The target is the bacterial flagellar protein FlbT: MSRSINLSLRGQERIFINGAVLRVDRKVTIELLNDATFLLEAHVLQVEQAKTPLRQLYFIAQAMLIDPSNAGQVRQAYDKVEQAILDQTPDRPVVAALAAARDLLNRGRPFEVLRMLRGVFEPEDAPSRPNSNSLTHQVA

The starting binder is an antibody Fv: VH: QITLKESGPTLVKPTQTLTLTCTVSGFTLYLLPDHWIRQPPGKALEWLGVIQSNGNTKYNAAFMSRLTITKDNSKNQVVLTMNNMDPVDTATYYCARAAIFILYAAYWGQGTLVTVSS VL: DIQMTQSPSSLSASVGDRVTITCKASQDISALLAWYQQKPGKAPKLLIYDASRRFTGVPDRFSGSGYGTDFTFTISSLQPEDIATYFCQQAYSSPWTFGQGTKLEIK

Here is the predicted structure of the unmutated complex.
């Protein structure tokens, strides 16, 4: 049962698809007709944005997606940060998200890990929030 | 955040080999390219080369015969080796790292002065 | 190698002024151009990449434009902390090459 996914990009926006980084010259919609590994620029976390342990975990998962050739080393970093979060006795939704993310990671689905982690990010600007402008609503 | 720091400062004599170590600290991953770039006193920056996360290198042809860039991911270190130094190689040497999807020199070390004198 | 020619080589402006610096490439480099700020005794900082995109954390007063061979860097309202040398860099081909820089001073 194949699924198709529509990806919307603004002009000059970038996307990672299966090892390639593409840039579009104008607003486009791309339909993925089969499974692909992808990361939208809107969902990229740069190192200076990785200020909390959850965002650090996101950054590490992102690296597994972008450069799978270092997966073992990167996985060790993921496991360390995950344990540090769990040692701080996080809220139940965070614990559930980490468990789900670990299952996805064990099944080789790092892009779904990113969506799972975005769902439990704390607001960048306390106290209230919509989602951060990291735009977690895009297809994963 | 990310911090890059070059070893030195260094004094070398003409014909000697320069070795500089860039140590990357803070929250980092090994997947991003690292560059060596130098700035002679009062002159424009000169790009020396880049090493990719997988160890592949590209060098400025002007320096390629005497230049080697290596990395050690277990130590978060990038090493520049430059043979047969000459007084014209006197400069501040920088290491720099790219950002995700942004393949420019995004994060810079503080720089280290290398003086080559006879 | 691609030669990058900046102008002016230096300029003085007052706080609040609009400042414009230009960079010309010796051949078509598409939009693969960056602008850096370097304060005295410090490492360069990336401000603009791909000719017009601001890097993370860069204030909105900094902008860039251009395509091909002619590029412009603008500070919309000069601040006291903007005293520095600014230079362009092409990333189209190896080796990367840099402009000689524009020294910006506050009157």
């Amino acid at each position: 049962m194949s699924r198709s996914i529509n990806l919307s990009l603004r002009g000059q926006e970038r996307i990672f698809i299966n090892g390639a980084v593409l840039r579009v010259d104008r607003k486009v919609t791309i339909e993925l007709l089969n499974d692909a590994t992808f990361l939208l620029e809107a969902h990229v976390l740069q190192v200076e944005q990785a200020k909390t342990p959850l965002r650090q975990l996101y950054f590490i998962a992102q690296a597994m997606l972008i450069d799978p050739s270092n997966a073992g080393q990167v996985r060790q970093a993921y496991d360390k940060v995950e344990q540090a979060i769990l040692d701080q006795t996080p809220d139940r939704p965070v614990v559930a998200a980490l468990a789900a993310a670990r299952d996805l990671l064990n099944r080789g689905r790092p892009f779904e890990v990113l969506r799972m982690l975005r769902g439990v990010f704390e607001p960048e600007d306390a106290p209230s929030r919509p989602n951060s402008n990291s735009l977690t609503h895009q297809v994963a | 955040q990310i911090t890059l720091k070059e070893s030195g400062p260094t004094l070398v004599k003409p014909t000697q080999t320069l070795t500089l170590t860039c140590t990357v600290s803070g929250f980092t991953l090994y997947l991003l390219p690292d560059h060596w770039i130098r700035q002679p006193p009062g002159k424009a920056l000169e790009w020396l080369g880049v090493i990719q996360s997988n160890g592949n290198t590209k060098y400025n042809a002007a320096f390629m015969s005497r230049l080697t860039i290596t990395k050690d991911n277990s130590k978060n270190q990038v090493v520049l080796t430059m043979n047969n130094m000459d007084p014209v190689d006197t400069a501040t040497y920088y290491c720099a790292r790219a950002a995700i999807f942004i393949l420019y020199a995004a994060y810079w070390g503080q720089g280290t002065l290398v003086t080559v004198s006879s | 190698d691609i030669q990058m020619t900046q102008s002016p080589s230096s300029l003085s402006a007052s706080v609040g002024d609009r400042v414009t610096i230009t960079c010309k490439a010796s051949q078509d480099i598409s939009a693969l151009l960056a602008w850096y700020q370097q304060k005295p005794g410090k490492a360069p900082k990336l401000l603009i990449y791909d000719a017009s995109r601001r890097f993370t954390g860069v204030p909105d007063r900094f902008s860039g434009s251009g395509y091909g061979t002619d590029f412009t860097f603008t500070i919309s309202s000069l601040q006291p902390e903007d005293i520095a040398t600014y230079f362009c860099q092409q990333a189209y081909s190896s080796p990367w090459t840099f402009g000689q820089g524009t020294k910006l001073e506050i009157k």

The site combines a hydrophobic helical face (Phe59, Ala63, Ile66) ending at Asp67, a nonpolar patch formed by strands and a loop (Phe16, Val21, Leu39, Val44), and two strand arginines, Arg14 and Arg23. CDR-H1 lies on the helical face, CDR-H3 covers the patch, and CDR-L2 meets the arginines. Binder residues are marked heavy or light, all others belong to the target, and numbering is sequential along each chain. All structures and binding outcomes here are computed, with no measurements behind them.

The first mutant is heavy I100D. This CDR-H3 isoleucine rests against Val44, Phe59 and Ile66, and its backbone hydrogen-bonds to Gln46. The mutation makes predicted binding much weaker, so the start remains the running best. No reliable binding arrangement emerges, probably because aspartate brings a charge into nonpolar surroundings.

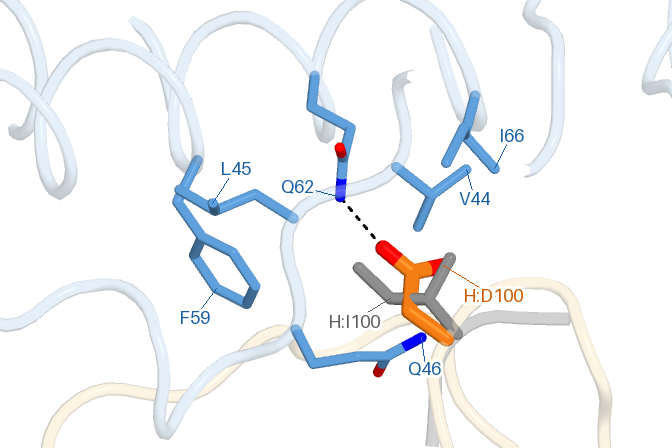
Heavy I100D near Val44, Gln46, Phe59 and Ile66, with the old side chain gray, the new one orange and target residues blue. Each close-up shows one of several predicted models, with close polar atoms joined by dashes; only those that persist from model to model count as bonds in the text.

Heavy I100K/light F55M replaces the same isoleucine along with a CDR-L2 phenylalanine that grazes Glu48. When you put this pair into the binder, predicted affinity falls sharply, and both mutations are dropped. The complex is again too uncertain to read. The two effects cannot be separated, but the result fits a preference for a nonpolar side chain at heavy 100.

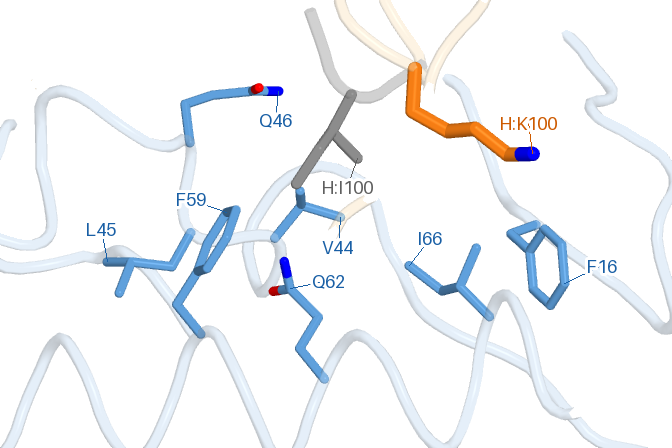
Heavy I100K with Phe16, Val44, Phe59 and Ile66.

Heavy L29F enlarges a CDR-H1 residue that touches Ala63. With it, the binder is predicted to bind more tightly and becomes the running best. The ring reaches Phe59, Ile60 and Ala77, and this broader hydrophobic contact may account for the gain in this background.

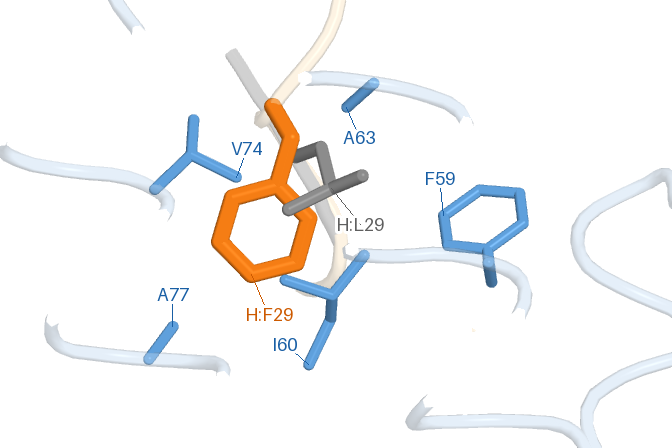
Heavy L29F with Phe59, Ile60, Ala63 and Ala77.

Heavy F101E alters the CDR-H3 residue that lies against Arg14, Phe16, Val21, Leu39, Glu41 and Val44, with a backbone hydrogen bond to Arg14. The prediction is a large regression from the running best, and the phenylalanine stays. The mutant cannot be placed reliably on the target. Glutamate presumably sacrifices the ring's packing while burying a negative charge near Glu41.

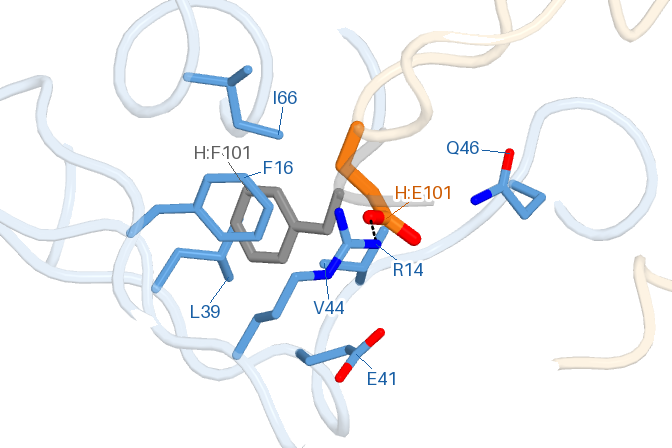
Heavy F101E with Arg14, Phe16, Leu39, Glu41 and Val44.

Heavy Y30V/L31K changes two CDR-H1 neighbors. The tyrosine contacts Phe59, Ala63 and Ile66 and hydrogen-bonds to Gln62 and the backbone of Phe59 and Ala63, while the leucine only brushes Asp67. With both mutations in place, the binder is expected to outbind the running best, and both carry forward. Valine keeps the packing without the hydrogen bonds, and lysine forms a salt bridge with Asp67. That bridge is a plausible source of the gain, though neither mutation is tested alone.

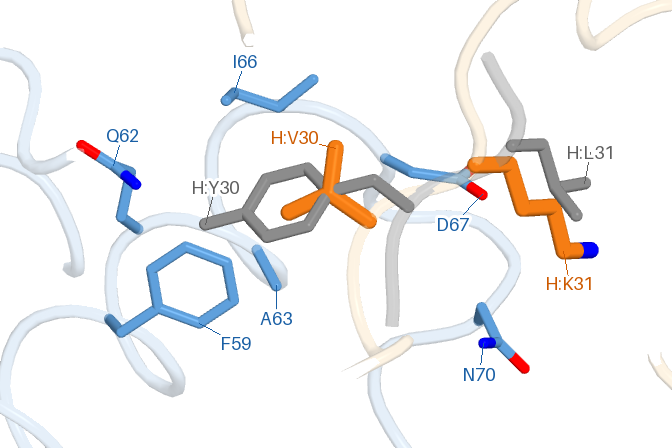
Heavy Y30V/L31K with Phe59, Gln62, Ala63, Ile66 and Asp67.

Heavy V30Y/light A31H returns tyrosine to where valine touches Phe59, Ala63 and Ile66, and replaces a CDR-L1 alanine that scarcely reaches Gln12. The pair makes modelled binding stronger and joins the running best. Tyrosine recovers its hydrogen bonds to the helix, while histidine leans on Gln12 and hydrogen-bonds to it. Either set of polar contacts could contribute.

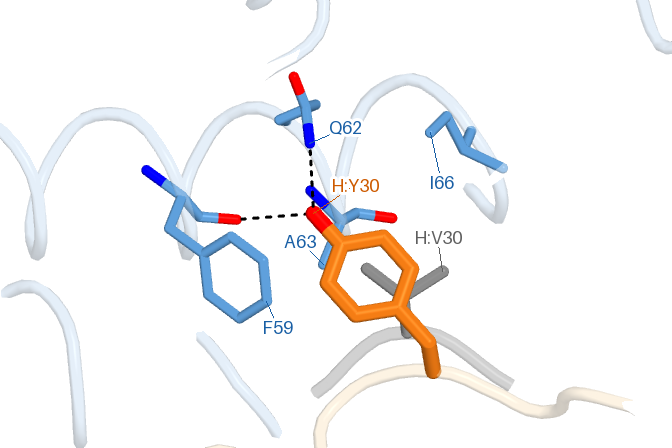
Heavy V30Y with Phe59, Gln62, Ala63 and Ile66.

Heavy F29L removes the ring that now spans Phe59, Ile60, Val74 and Ala77. When you put leucine back, computed affinity roughly holds, and the running best keeps phenylalanine. Leucine touches only Ile60, and contacts elsewhere with Gln56 and Glu48 disappear. The contacts do not explain why the ring helps earlier yet seems dispensable here.

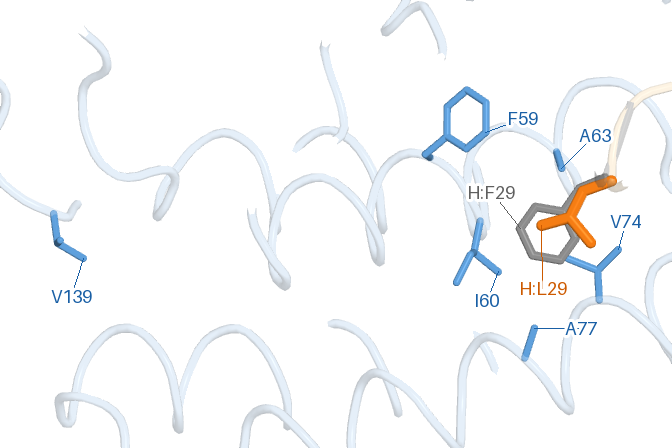
Heavy F29L with Phe59, Ile60, Val74 and Ala77.

Light R53Y/T56N changes CDR-L2. The arginine forms a salt bridge with Glu41 and hydrogen-bonds to the Gln12 backbone, but sits near the like charge of Arg14. The threonine touches Gln46 and Gln49 and hydrogen-bonds to Glu48. With this pair, the modelled binder appears to bind less tightly, so neither is kept. Tyrosine bonds to the Gly11 backbone and contacts Gln12 and Asn133, while asparagine retains the Glu48 bond. The binder shifts, and light His31 loses its bond to Gln12. Losing the Glu41 bridge may outweigh any relief from repulsion, although neither mutation is isolated.

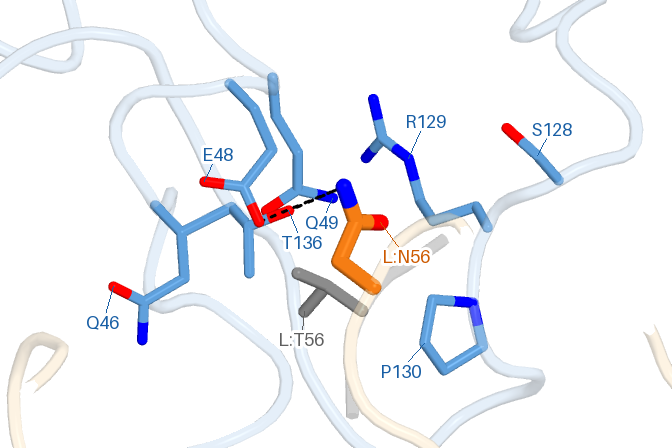
Light T56N with Gln46, Glu48 and Gln49.

Heavy F101L shrinks the side chain now contacting Phe16, Val21, Val44 and Ile66. The computed result is essentially no change from the running best, which stays as it is. Leucine keeps only Phe16 and Val44, and the backbone bond to Arg14 is lost. Set beside the glutamate mutant, this suggests that hydrophobic character matters more here than aromaticity.

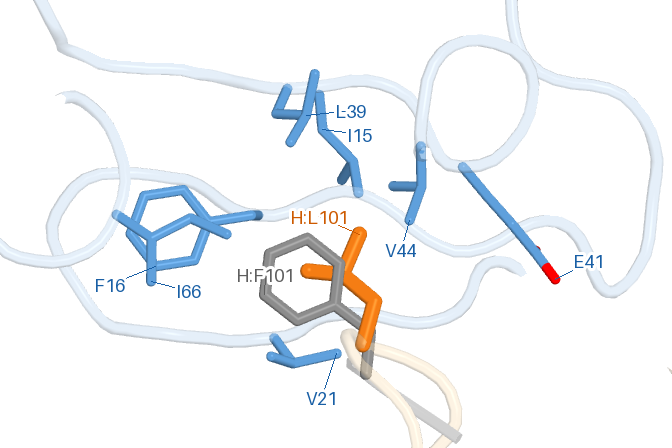
Heavy F101L with Phe16, Val21, Val44 and Ile66.

Light H31N replaces the histidine that touches and hydrogen-bonds to Gln12. With asparagine in place, the binder is predicted to roughly match the running best, and histidine stays. The amide bonds to both Gln12 and Arg23, perhaps offsetting the lost packing.

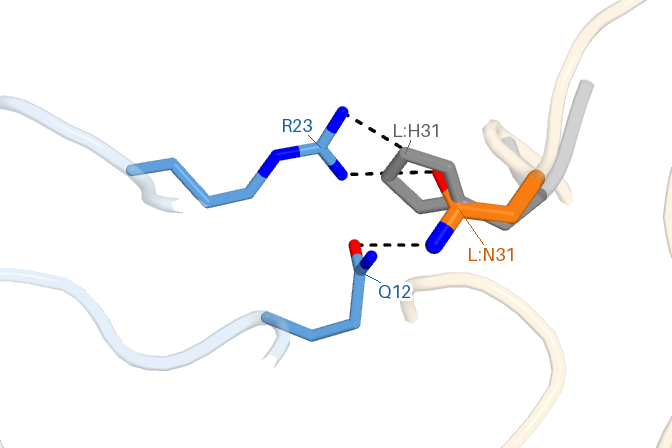
Light H31N with Gln12 and Arg23.

Heavy F101L/light H31A trims both the ring on the nonpolar patch and the histidine at Gln12. Together they make predicted binding about the same, and neither is adopted. Leucine again touches Phe16 and Val44, and alanine contacts Gln12 without a hydrogen bond. New contacts may compensate, including a backbone bond from heavy Ile102 to Arg14 and light Leu32 against Arg23.

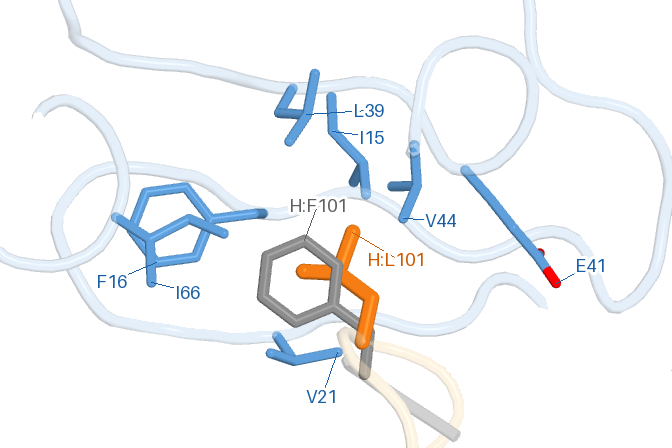
Heavy F101L with Phe16, Val21, Leu39, Val44 and Ile66.

Heavy L103E puts an acid at a CDR-H3 position that has no consistent target contact. When you put it into the binder, predicted affinity rises, giving a new running best. Glutamate forms salt bridges with Arg14 and Arg23, while CDR-H1 gives up some packing. The charge probably helps because it has two basic partners within reach, unlike a charge forced into nonpolar packing.

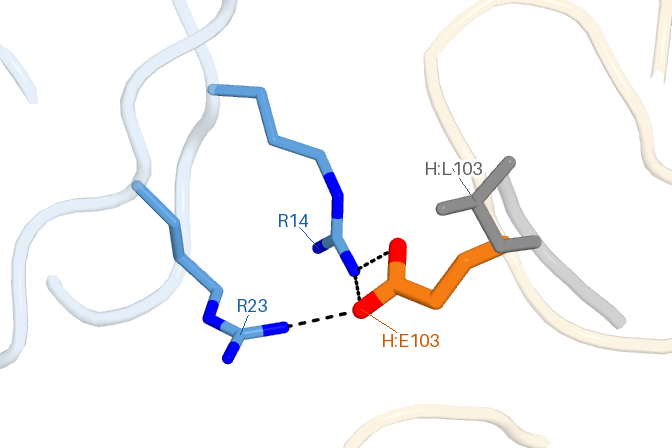
Heavy L103E with Arg14 and Arg23.

Heavy Y30M/light L32Q replaces the tyrosine bonded to Phe59, Gln62 and Ala63, plus a CDR-L1 leucine in marginal contact with Arg23. With these, the binder is expected to bind about as tightly, and the running best stands. Methionine lies against Phe59, Ala63 and Ile66, glutamine hydrogen-bonds to Arg23, and some neighboring packing returns. These gains may balance the loss of the tyrosine's hydrogen bonds.

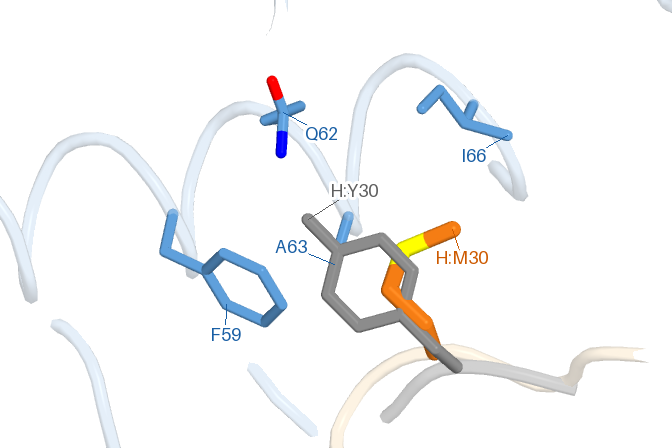
Heavy Y30M with Phe59, Gln62, Ala63 and Ile66.

Heavy A99T/Y104W enlarges two CDR-H3 residues that lightly touch Gln46 and Arg14, respectively. The modelled outcome is a large regression from the running best, and both are discarded. Threonine contacts and hydrogen-bonds to Gln46, while tryptophan still only skims Arg14. These contacts do not explain the loss, though extra bulk at either position might strain the loop.

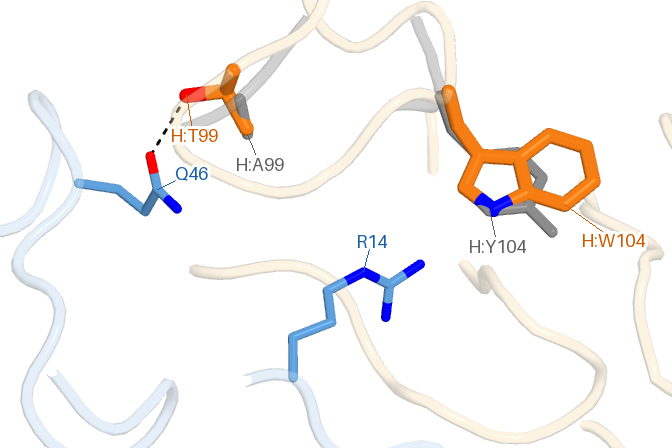
Heavy A99T/Y104W with Arg14 and Gln46.

The best design overall carries heavy L29F/L31K/L103E and light A31H, and is predicted to bind far better than the start, with a confidently modelled interface: VH: QITLKESGPTLVKPTQTLTLTCTVSGFTFYKLPDHWIRQPPGKALEWLGVIQSNGNTKYNAAFMSRLTITKDNSKNQVVLTMNNMDPVDTATYYCARAAIFIEYAAYWGQGTLVTVSS VL: DIQMTQSPSSLSASVGDRVTITCKASQDISHLLAWYQQKPGKAPKLLIYDASRRFTGVPDRFSGSGYGTDFTFTISSLQPEDIATYFCQQAYSSPWTFGQGTKLEIK

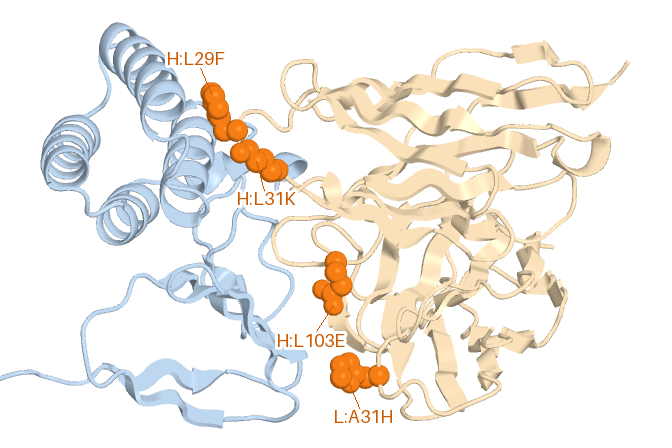
The final complex, with the target pale blue, the binder pale orange and side chains that differ from the start as orange spheres.

The predictions favor a hydrophobic center flanked by matched charges. In the center, they favor isoleucine at heavy 100 against Val44 and Phe59, and phenylalanine or leucine at heavy 101 against Phe16 and Val44. Around it, they favor glutamate at heavy 103, which joins light Asp50 in pairing with Arg14 and Arg23. Double mutants also point, less directly, to heavy Lys31 facing Asp67 and light Arg53 facing Glu41.

Other positions allow more freedom. Phenylalanine at heavy 29 equals or beats leucine, depending on background. Heavy 30 can cover the helix with tyrosine, valine or methionine, each tested alongside another mutation, and light 31 accepts smaller residues than histidine. The predictions argue against charge at heavy 100, acid at heavy 101, the light R53Y/T56N pair, and enlarging heavy 99 and 104 together.